# Shaping an antibody interface against CutA

The target is CutA, a divalent-cation tolerance protein from a Euryarchaeota archaeon. Its site spans two helical stretches, a neighbouring loop and the end of the chain.

Target sequence: MDMRLVLVTHPSKEHAERITRGVIDAKLAACVLVTDVKSFYNWEGTLNEDDEVVTILKTSTDKVKMLKNIFETNHD

The binder is an antibody Fv with a heavy chain (HC) and a light chain (LC).

Starting design: VH: QVQLQQPGAELVKPGASVKLSCKASGYDIKYGSSNWVKQRPGQGLEWIGNIAPVLRQTHYNEKFKNKATLTVDTSSSTAYMQLSSLTSDDSAVYYCANHWDNTFYWGQGTLVTVSA VL: DIVMTQAAPSVPVTPGESVSISCRSSKSLLDSDGYNRLYWFLQRPGQSPQLLIYRASNRASGVPDRFSGSGSGTAFTLRISRVEAEDVGVYYCLQTYQYPRTFGAGTKLELK

The two are predicted to dock like this:
């Protein structure tokens, strides 16, 4: 099966690093890239921008559903 | 088939601590969250907290944050809750419940009796 | 904290009749993915809780179709058609929209 990329946004670097270590230790991703991003969006007619962290999880097709389930079940 | 096994009862003295166990079989405990729930005799359900090993997250109901400590041993597929500084108010049934894939699997509960 | 209110502490019923049990939340449970983060459980006497309904309206595996869930946002209903004696127990709603997770106080279903 082909490789898949899963993108996850995080409110902080600490949150991203904790999740990265857990995902790698559980063998749910072969590699995780962590990057700082700036997000832009309109809210109530005003342009907002936030600093966020994105993890890019390099995983396999058979693990994508499990990753989605874990993130959804443990909703923050 | 998923099963969560808890000891049936624990008798403990006031002021002591107890560590309750919840062993999962038919399921790898790391892939969900292990929840703990308190029920006093004739009373409703209170959510104590949960632990999600993959996400390395633990959440506590504020009411229990100085009473309960949640851990998981993934190698033995066992969740633990330690209750400290026990009083008669801590006498209750304590359930573990694993939340995974929009479902909850419940243990049979451990009756904790705090006896002076 | 989200307060979950089950206004009726008990509901008397005659076997074979239908009953509705309500649950209200102090905040909308409708998540950004379009799902309501609400569960219904039954605790029969002397037993641990059993899941009946997930995501407000979906029956869990093995649950008879006389149980149905409805509602969205802040108001939810569990309906039991053709109540049987084995349906006696306490019904709880649970929200998983935010931490801490919170239960309703329960509604006891009793035979008249």
């Amino acid at each position: 099966m082909d490789m898949r990329l899963v993108l996850v946004t995080h409110p902080s670097k600490e949150h991203a690093e904790r999740i990265t270590r857990g995902v790698i230790d559980a063998k749910l991703a072969a590699c995780v890239l962590v990057t700082d991003v700036k997000s832009f969006y309109n809210w109530e007619g005003t342009l907002n921008e936030d600093d966020e962290v994105v993890t890019i999880l390099k995983t396999s097709t058979d693990k994508v559903k499990m990753l989605k389930n874990i993130f959804e079940t443990n909703h923050d | 088939q998923v099963q969560l096994q808890q000891p049936g009862a624990e008798l403990v003295k006031p002021g002591a601590s107890v560590k309750l166990s919840c062993k999962a079989s038919g399921y790898d405990i790391k892939y969900g969250s292990s929840n703990w729930v308190k029920q006093r005799p004739g009373q409703g359900l209170e959510w104590i907290g949960n632990i999600a090993p993959v996400l390395r997250q633990t959440h506590y109901n504020e009411k229990f944050k100085n009473k309960a400590t949640l851990t998981v041993d993934t190698s033995s597929s066992t969740a633990y809750m330690q209750l400290s500084s026990l009083t008669s108010d801590d006498s209750a049934v304590y359930y573990c419940a694993n939340h995974w894939d929009n479902t909850f699997y419940w243990g049979q509960g451990t009756l904790v009796t705090v006896s002076a | 904290d989200i307060v979950m209110t089950q206004a009726a502490p008990s509901v008397p019923v005659t076997p074979g009749e239908s009953v509705s049990i309500s649950c209200r939340s102090s905040k909308s449970l409708l998540d950004s993915d379009g799902y309501n983060r609400l569960y219904w459980f039954l605790q029969r006497p002397g037993q641990s809780p059993q899941l009946l309904i997930y995501r407000a309206s979906n029956r869990a595996s093995g649950v008879p179709d006389r149980f149905s869930g409805s509602g969205s946002g802040t108001a939810f209903t569990l309906r039991i058609s053709r109540v049987e004696a084995e349906d006696v127990g306490v019904y709880y709603c649970l929200q998983t929209y935010q931490y801490p997770r919170t239960f309703g106080a329960g509604t006891k279903l009793e035979l008249k």

Numbering runs sequentially along each chain, and residues without an HC or LC prefix belong to the target. All structures and binding outcomes here are computed, not measured. Each step is made on the current lead, initially the starting design, and compared with it.

## The first loops and the target's tail

Step 1, LC Y35N, is predicted to yield a binder equivalent to the current lead. The tyrosine in CDR-L1 only grazes E72, and asparagine finds no lasting partner. LC R37 gains a hydrogen bond to the E72 backbone while LC D31 loses its bond to H75. The ring seems dispensable, but the change is not kept.

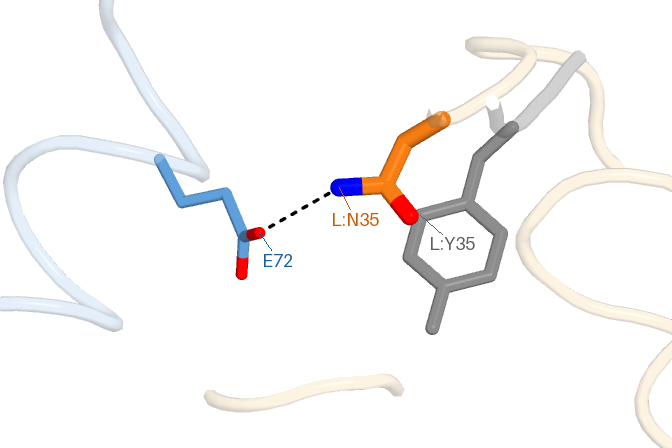
LC Y35N beside E72, with the old side chain in gray, the new one in orange and the target in blue. Dashes in these pictures mark polar contacts in a single prediction; some don't hold up in repeat predictions, and the text doesn't count them.

In step 2, HC H59Y + LC D31Q + LC Y99S appears to leave modelled binding no better or worse. HC Y59 forms a hydrogen bond to D76, which the histidine hardly reached. However, LC S99 gives up the packing on D76, LC Q31 loses the bond to H75, and HC Q57 loses its bond to H15. Gains and losses may cancel, and the lead stays.

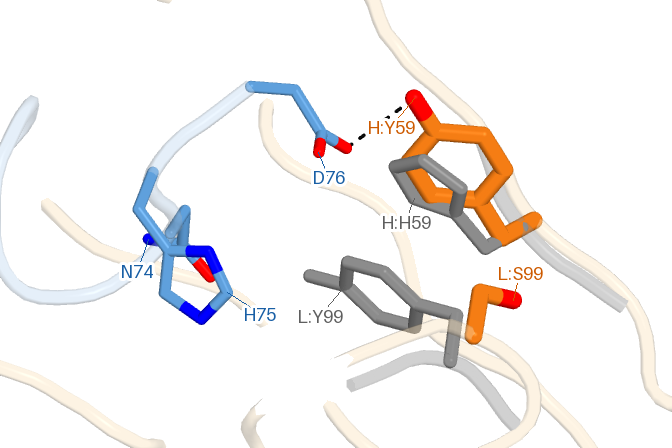
LC Y99S and HC H59Y near N74, H75 and D76.

In step 3, HC Y31L + LC D33Y + LC Y99R leaves predicted binding as it is. LC Y33 removes a negative charge near E72, and LC R99 adds a salt bridge to D76. Meanwhile, HC L31 keeps the tyrosine's contact with M66 but not with L28. Lost packing may offset the better charge pairing, or exposed charges may count for little here. None of these changes is kept.

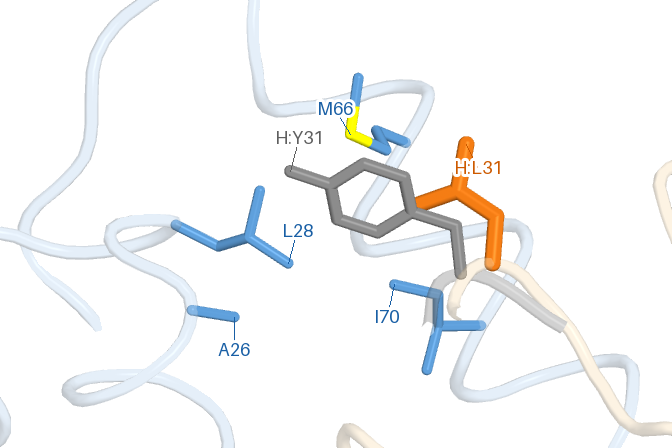
HC Y31L with A26, L28, M66 and I70.

## The HC loops along the helices

Step 4, HC D101L, is expected to give a binder on a par with the current lead. In CDR-H3, leucine loses the aspartate's side-chain hydrogen bond to N69 but preserves the backbone bond and packing. HC H99 also gains a bond to the T73 backbone. The carboxylate appears replaceable, though the lead retains it.

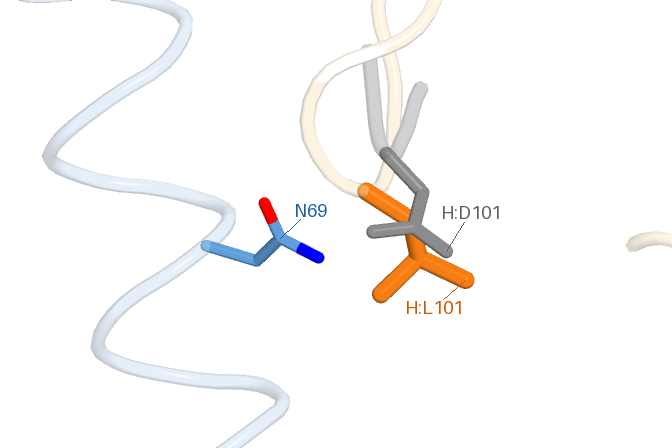
HC D101L next to N69.

In the model, step 5, HC Y31L + HC V54S + HC D101S, leaves the antibody worse at binding and is discarded. No reliable pose emerges, so the new contacts are unknown. Previously, HC Y31 and HC V54 together covered V23, L28, M66 and I70, while HC D101 held N69. A small polar serine at HC 54 plausibly suits that hydrophobic patch poorly, but the changes cannot be separated.

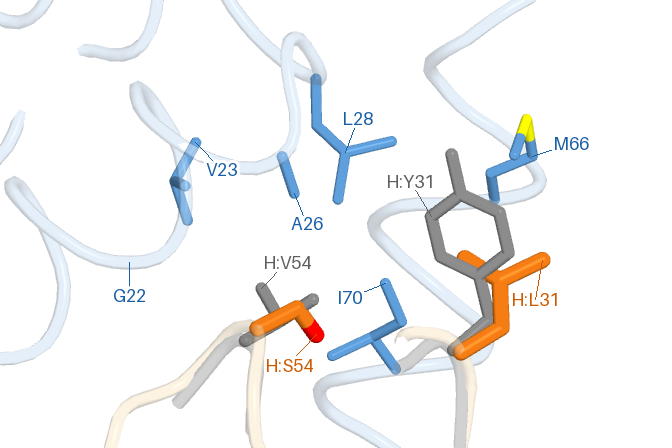
HC V54S and HC Y31L with G22, V23, A26, L28, M66 and I70.

Step 6, HC N102H + LC Y99F, strengthens predicted binding. The asparagine in CDR-H3 had no stable contact, whereas histidine reaches E72 with a hydrogen bond. In CDR-L3, phenylalanine lacks the tyrosine's hydroxyl and packs on N74 as well as D76. HC S33 and HC N50 gain bonds to the T73 backbone and N74, respectively, suggesting a closer overall fit. Either change could be responsible, and both enter the lead.

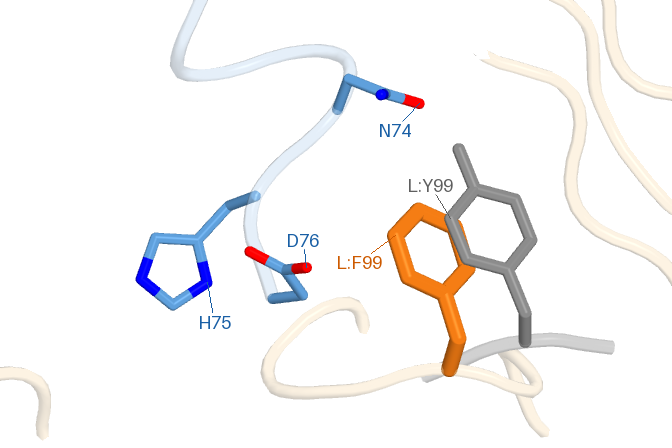
LC Y99F with N74, H75 and D76.

Step 7, HC L55P + LC R55G + LC Y97A, yields a looser binder in the prediction. HC L55 in CDR-H2 lies against I19, I70, F71 and N74, and the shorter proline loses I70 and F71. LC G55 forfeits the salt bridge to E72, although LC A97 keeps its backbone bond to H75. Lost hydrophobic contact and lost charge pairing are both plausible causes. The lead is unchanged.

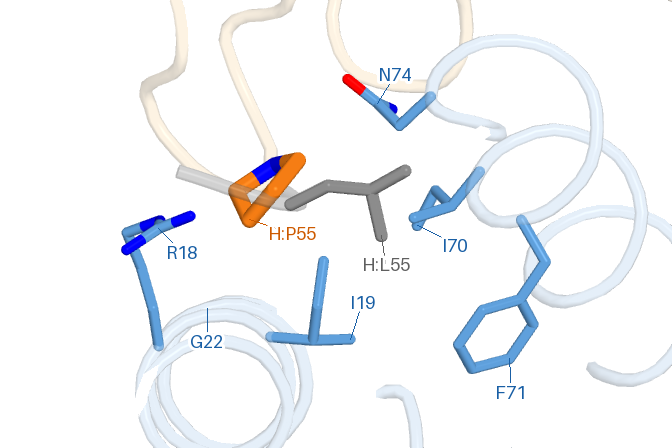
HC L55P with R18, I19, G22, I70, F71 and N74.

In step 8, HC Y31H + HC L55I + HC Q57Y appears to worsen modelled binding and is set aside. The complex has no dependable pose to interpret. Histidine is more polar than the tyrosine that covered L28 and M66, isoleucine branches closer to the backbone than leucine, and tyrosine is bulkier than the glutamine that bonded to H15 and N74. Any of these could disturb the fit.

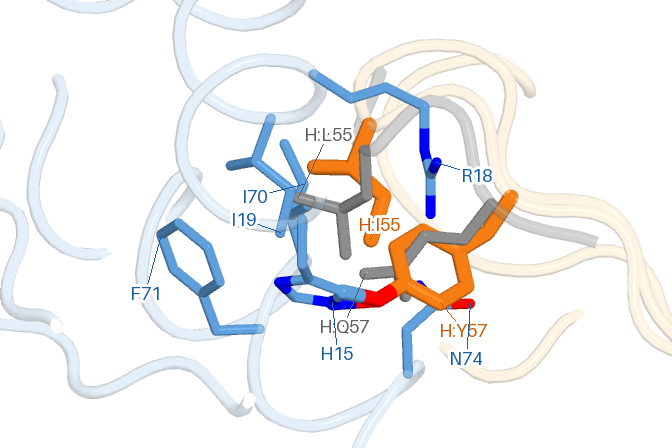
HC L55I and HC Q57Y with H15, R18, I19, I70, F71 and N74.

## Charged and polar positions across the site

The predicted effect of step 9, LC R37Y, is to strengthen binding. Arginine in CDR-L1 formed a salt bridge with E72. Tyrosine instead packs against E72 and H75, and LC Y97 gains packing on H75 too. Since LC R55 already supplies a countercharge for E72, an aromatic surface may be more useful than another positive charge. This design becomes the current lead.

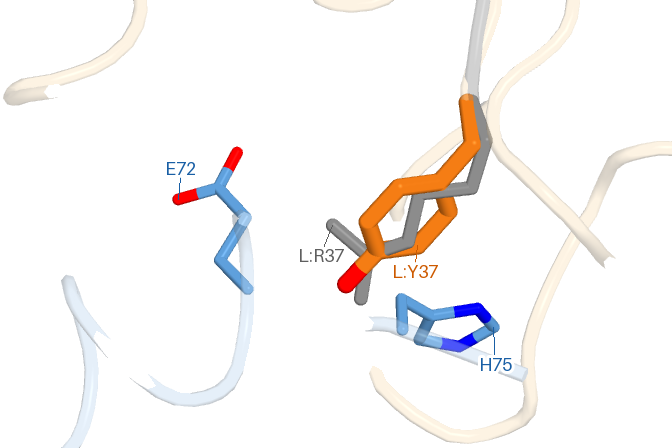
LC R37Y beside E72 and H75.

Step 10, LC Q98K, gives a binder computed to match the current lead. Glutamine in CDR-L3 only skirts H75 and D76, and lysine merely brushes D76 without forming a salt bridge. An opposite charge nearby is apparently not enough, and the change is not adopted here.

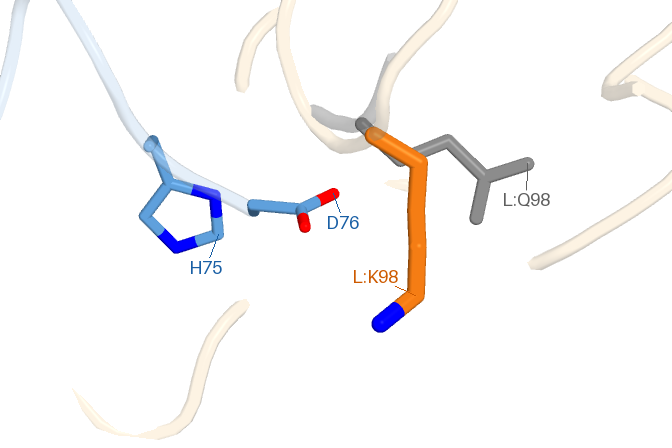
LC Q98K near H75 and D76.

In the model, step 11, HC R56E + LC R55N + LC Y97Q, leaves the antibody poorer at binding. HC R56 paired with D25, whereas glutamate pairs with R21 but also sits close to the like charge of D25. LC N55 loses the salt bridge to E72. LC Q97 still hydrogen-bonds to H75 but no longer packs on it, and LC D31 loses its bond there. The new salt bridge seems unable to repay these losses, so the lead stands.

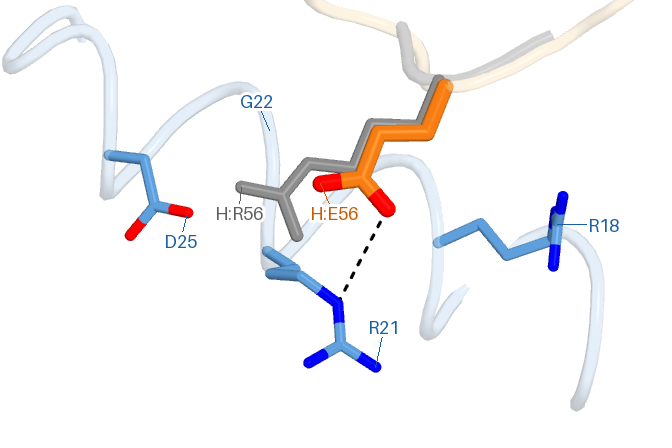
HC R56E with R18, R21, G22 and D25.

Step 12, LC D31S, leaves predicted binding where it is. Serine gives up the aspartate's packing on H75 but maintains a hydrogen bond to it, suggesting that a negative charge is unnecessary here. The lead keeps its aspartate.

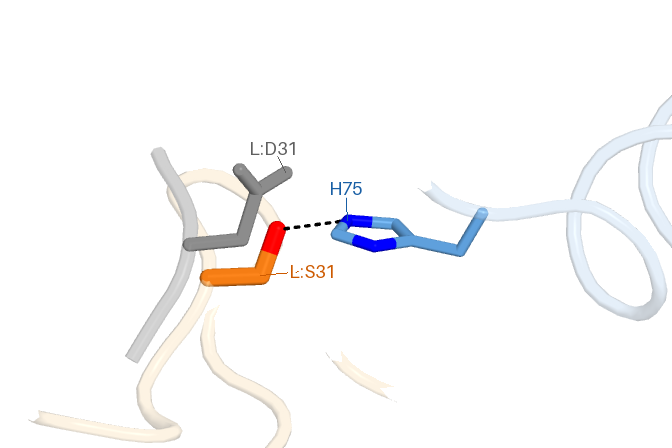
LC D31S next to H75.

## Around T73 and N74

Step 13, HC S33A + HC T103V + LC Q98K, is predicted to yield a tighter binder. In CDR-H1, alanine packs on T73 where serine bonded to its backbone. HC N50 takes over that bond, HC H59 replaces HC N50 as the partner of N74, and HC Y31 gains contact with L28. HC 103 has no steady target contact before or after, and LC K98 remains peripheral. Because the lysine alone made no difference in step 10, the HC changes are the likelier source, though neither is isolated. All three are carried forward.

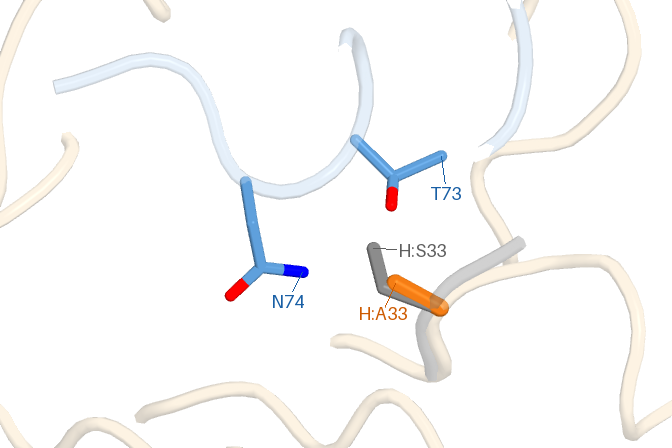
HC S33A with T73 and N74.

In step 14, HC R56N + LC F99Y appears to leave modelled binding far worse. Asparagine scarcely reaches R18, losing the arginine's backbone bond to it, its packing on R21 and G22, and its salt bridge to D25. The restored tyrosine at LC 99 holds D76 but loses N74, and the new bonds from HC N50 and HC H59 disappear. Losing the arginine looks costly, although the tyrosine may share the blame. Neither change is kept.

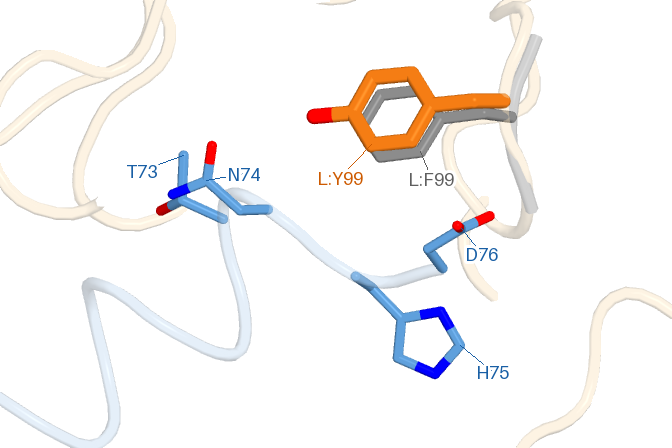
LC F99Y with T73, N74, H75 and D76.

Step 15, HC H99R + LC Y37H, greatly weakens predicted binding and is discarded. In CDR-H3, arginine bonds to the backbone of E72 and T73 but loses the histidine's packing on E72. The smaller ring of LC H37 makes no lasting contact where tyrosine covered E72 and H75. HC N50 and HC H59 also lose their bonds from step 13. Hydrogen bonds gained elsewhere apparently cannot compensate for the disrupted fit.

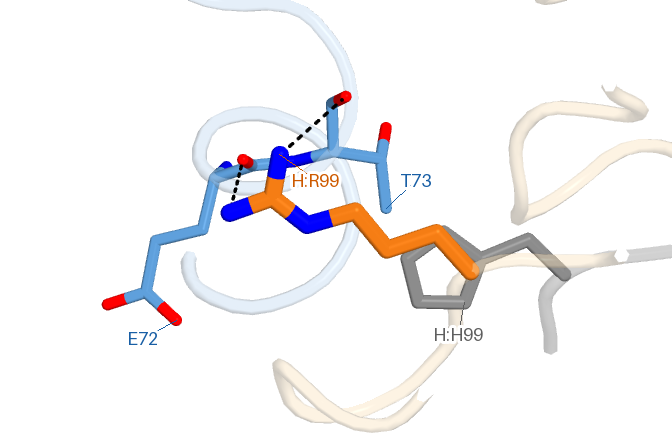
HC H99R beside E72 and T73.

## What the target wants from a binder

The best design is the lead from step 13, carrying HC S33A + HC N102H + HC T103V + LC R37Y + LC Q98K + LC Y99F. It is predicted to bind far better than the starting design, with moderate confidence in the modelled interface.

Final design: VH: QVQLQQPGAELVKPGASVKLSCKASGYDIKYGASNWVKQRPGQGLEWIGNIAPVLRQTHYNEKFKNKATLTVDTSSSTAYMQLSSLTSDDSAVYYCANHWDHVFYWGQGTLVTVSA VL: DIVMTQAAPSVPVTPGESVSISCRSSKSLLDSDGYNYLYWFLQRPGQSPQLLIYRASNRASGVPDRFSGSGSGTAFTLRISRVEAEDVGVYYCLQTYKFPRTFGAGTKLELK

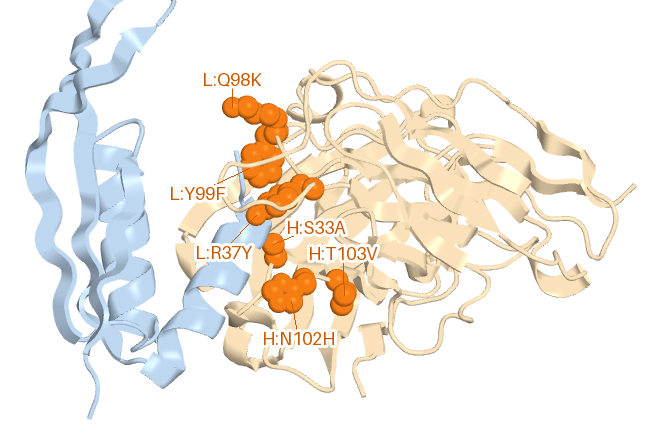
The final complex, with the target in pale blue, the binder in pale orange and side chains that differ from the start as orange spheres.

Along the helices, the predictions favor hydrophobic cover: HC Y31 on L28, M66 and I70, HC V54 on V23, A26 and I70, and HC L55 on I19, I70 and F71. They also favor long, positive side chains at HC 56 for D25 and LC 55 for E72. These preferences are inferred from combined changes.

Toward the end of the target chain, they favor rings. The clearest case is tyrosine at LC 37, against E72 and H75. The favored design also has HC H99 and HC H102 at E72, LC Y97 on H75, and LC F99 on N74 and D76. A small alanine at HC 33 sits on T73, with HC N50 and HC H59 supplying hydrogen bonds alongside it.

LC 31, LC 35, LC 98 and HC 101 tolerate the individual changes tried. Elsewhere, the predictions argue against shrinking the hydrophobic side chains of CDR-H2, removing the arginines that pair with D25 and E72 from HC 56 and LC 55, or trading aromatic packing for extra polar contacts.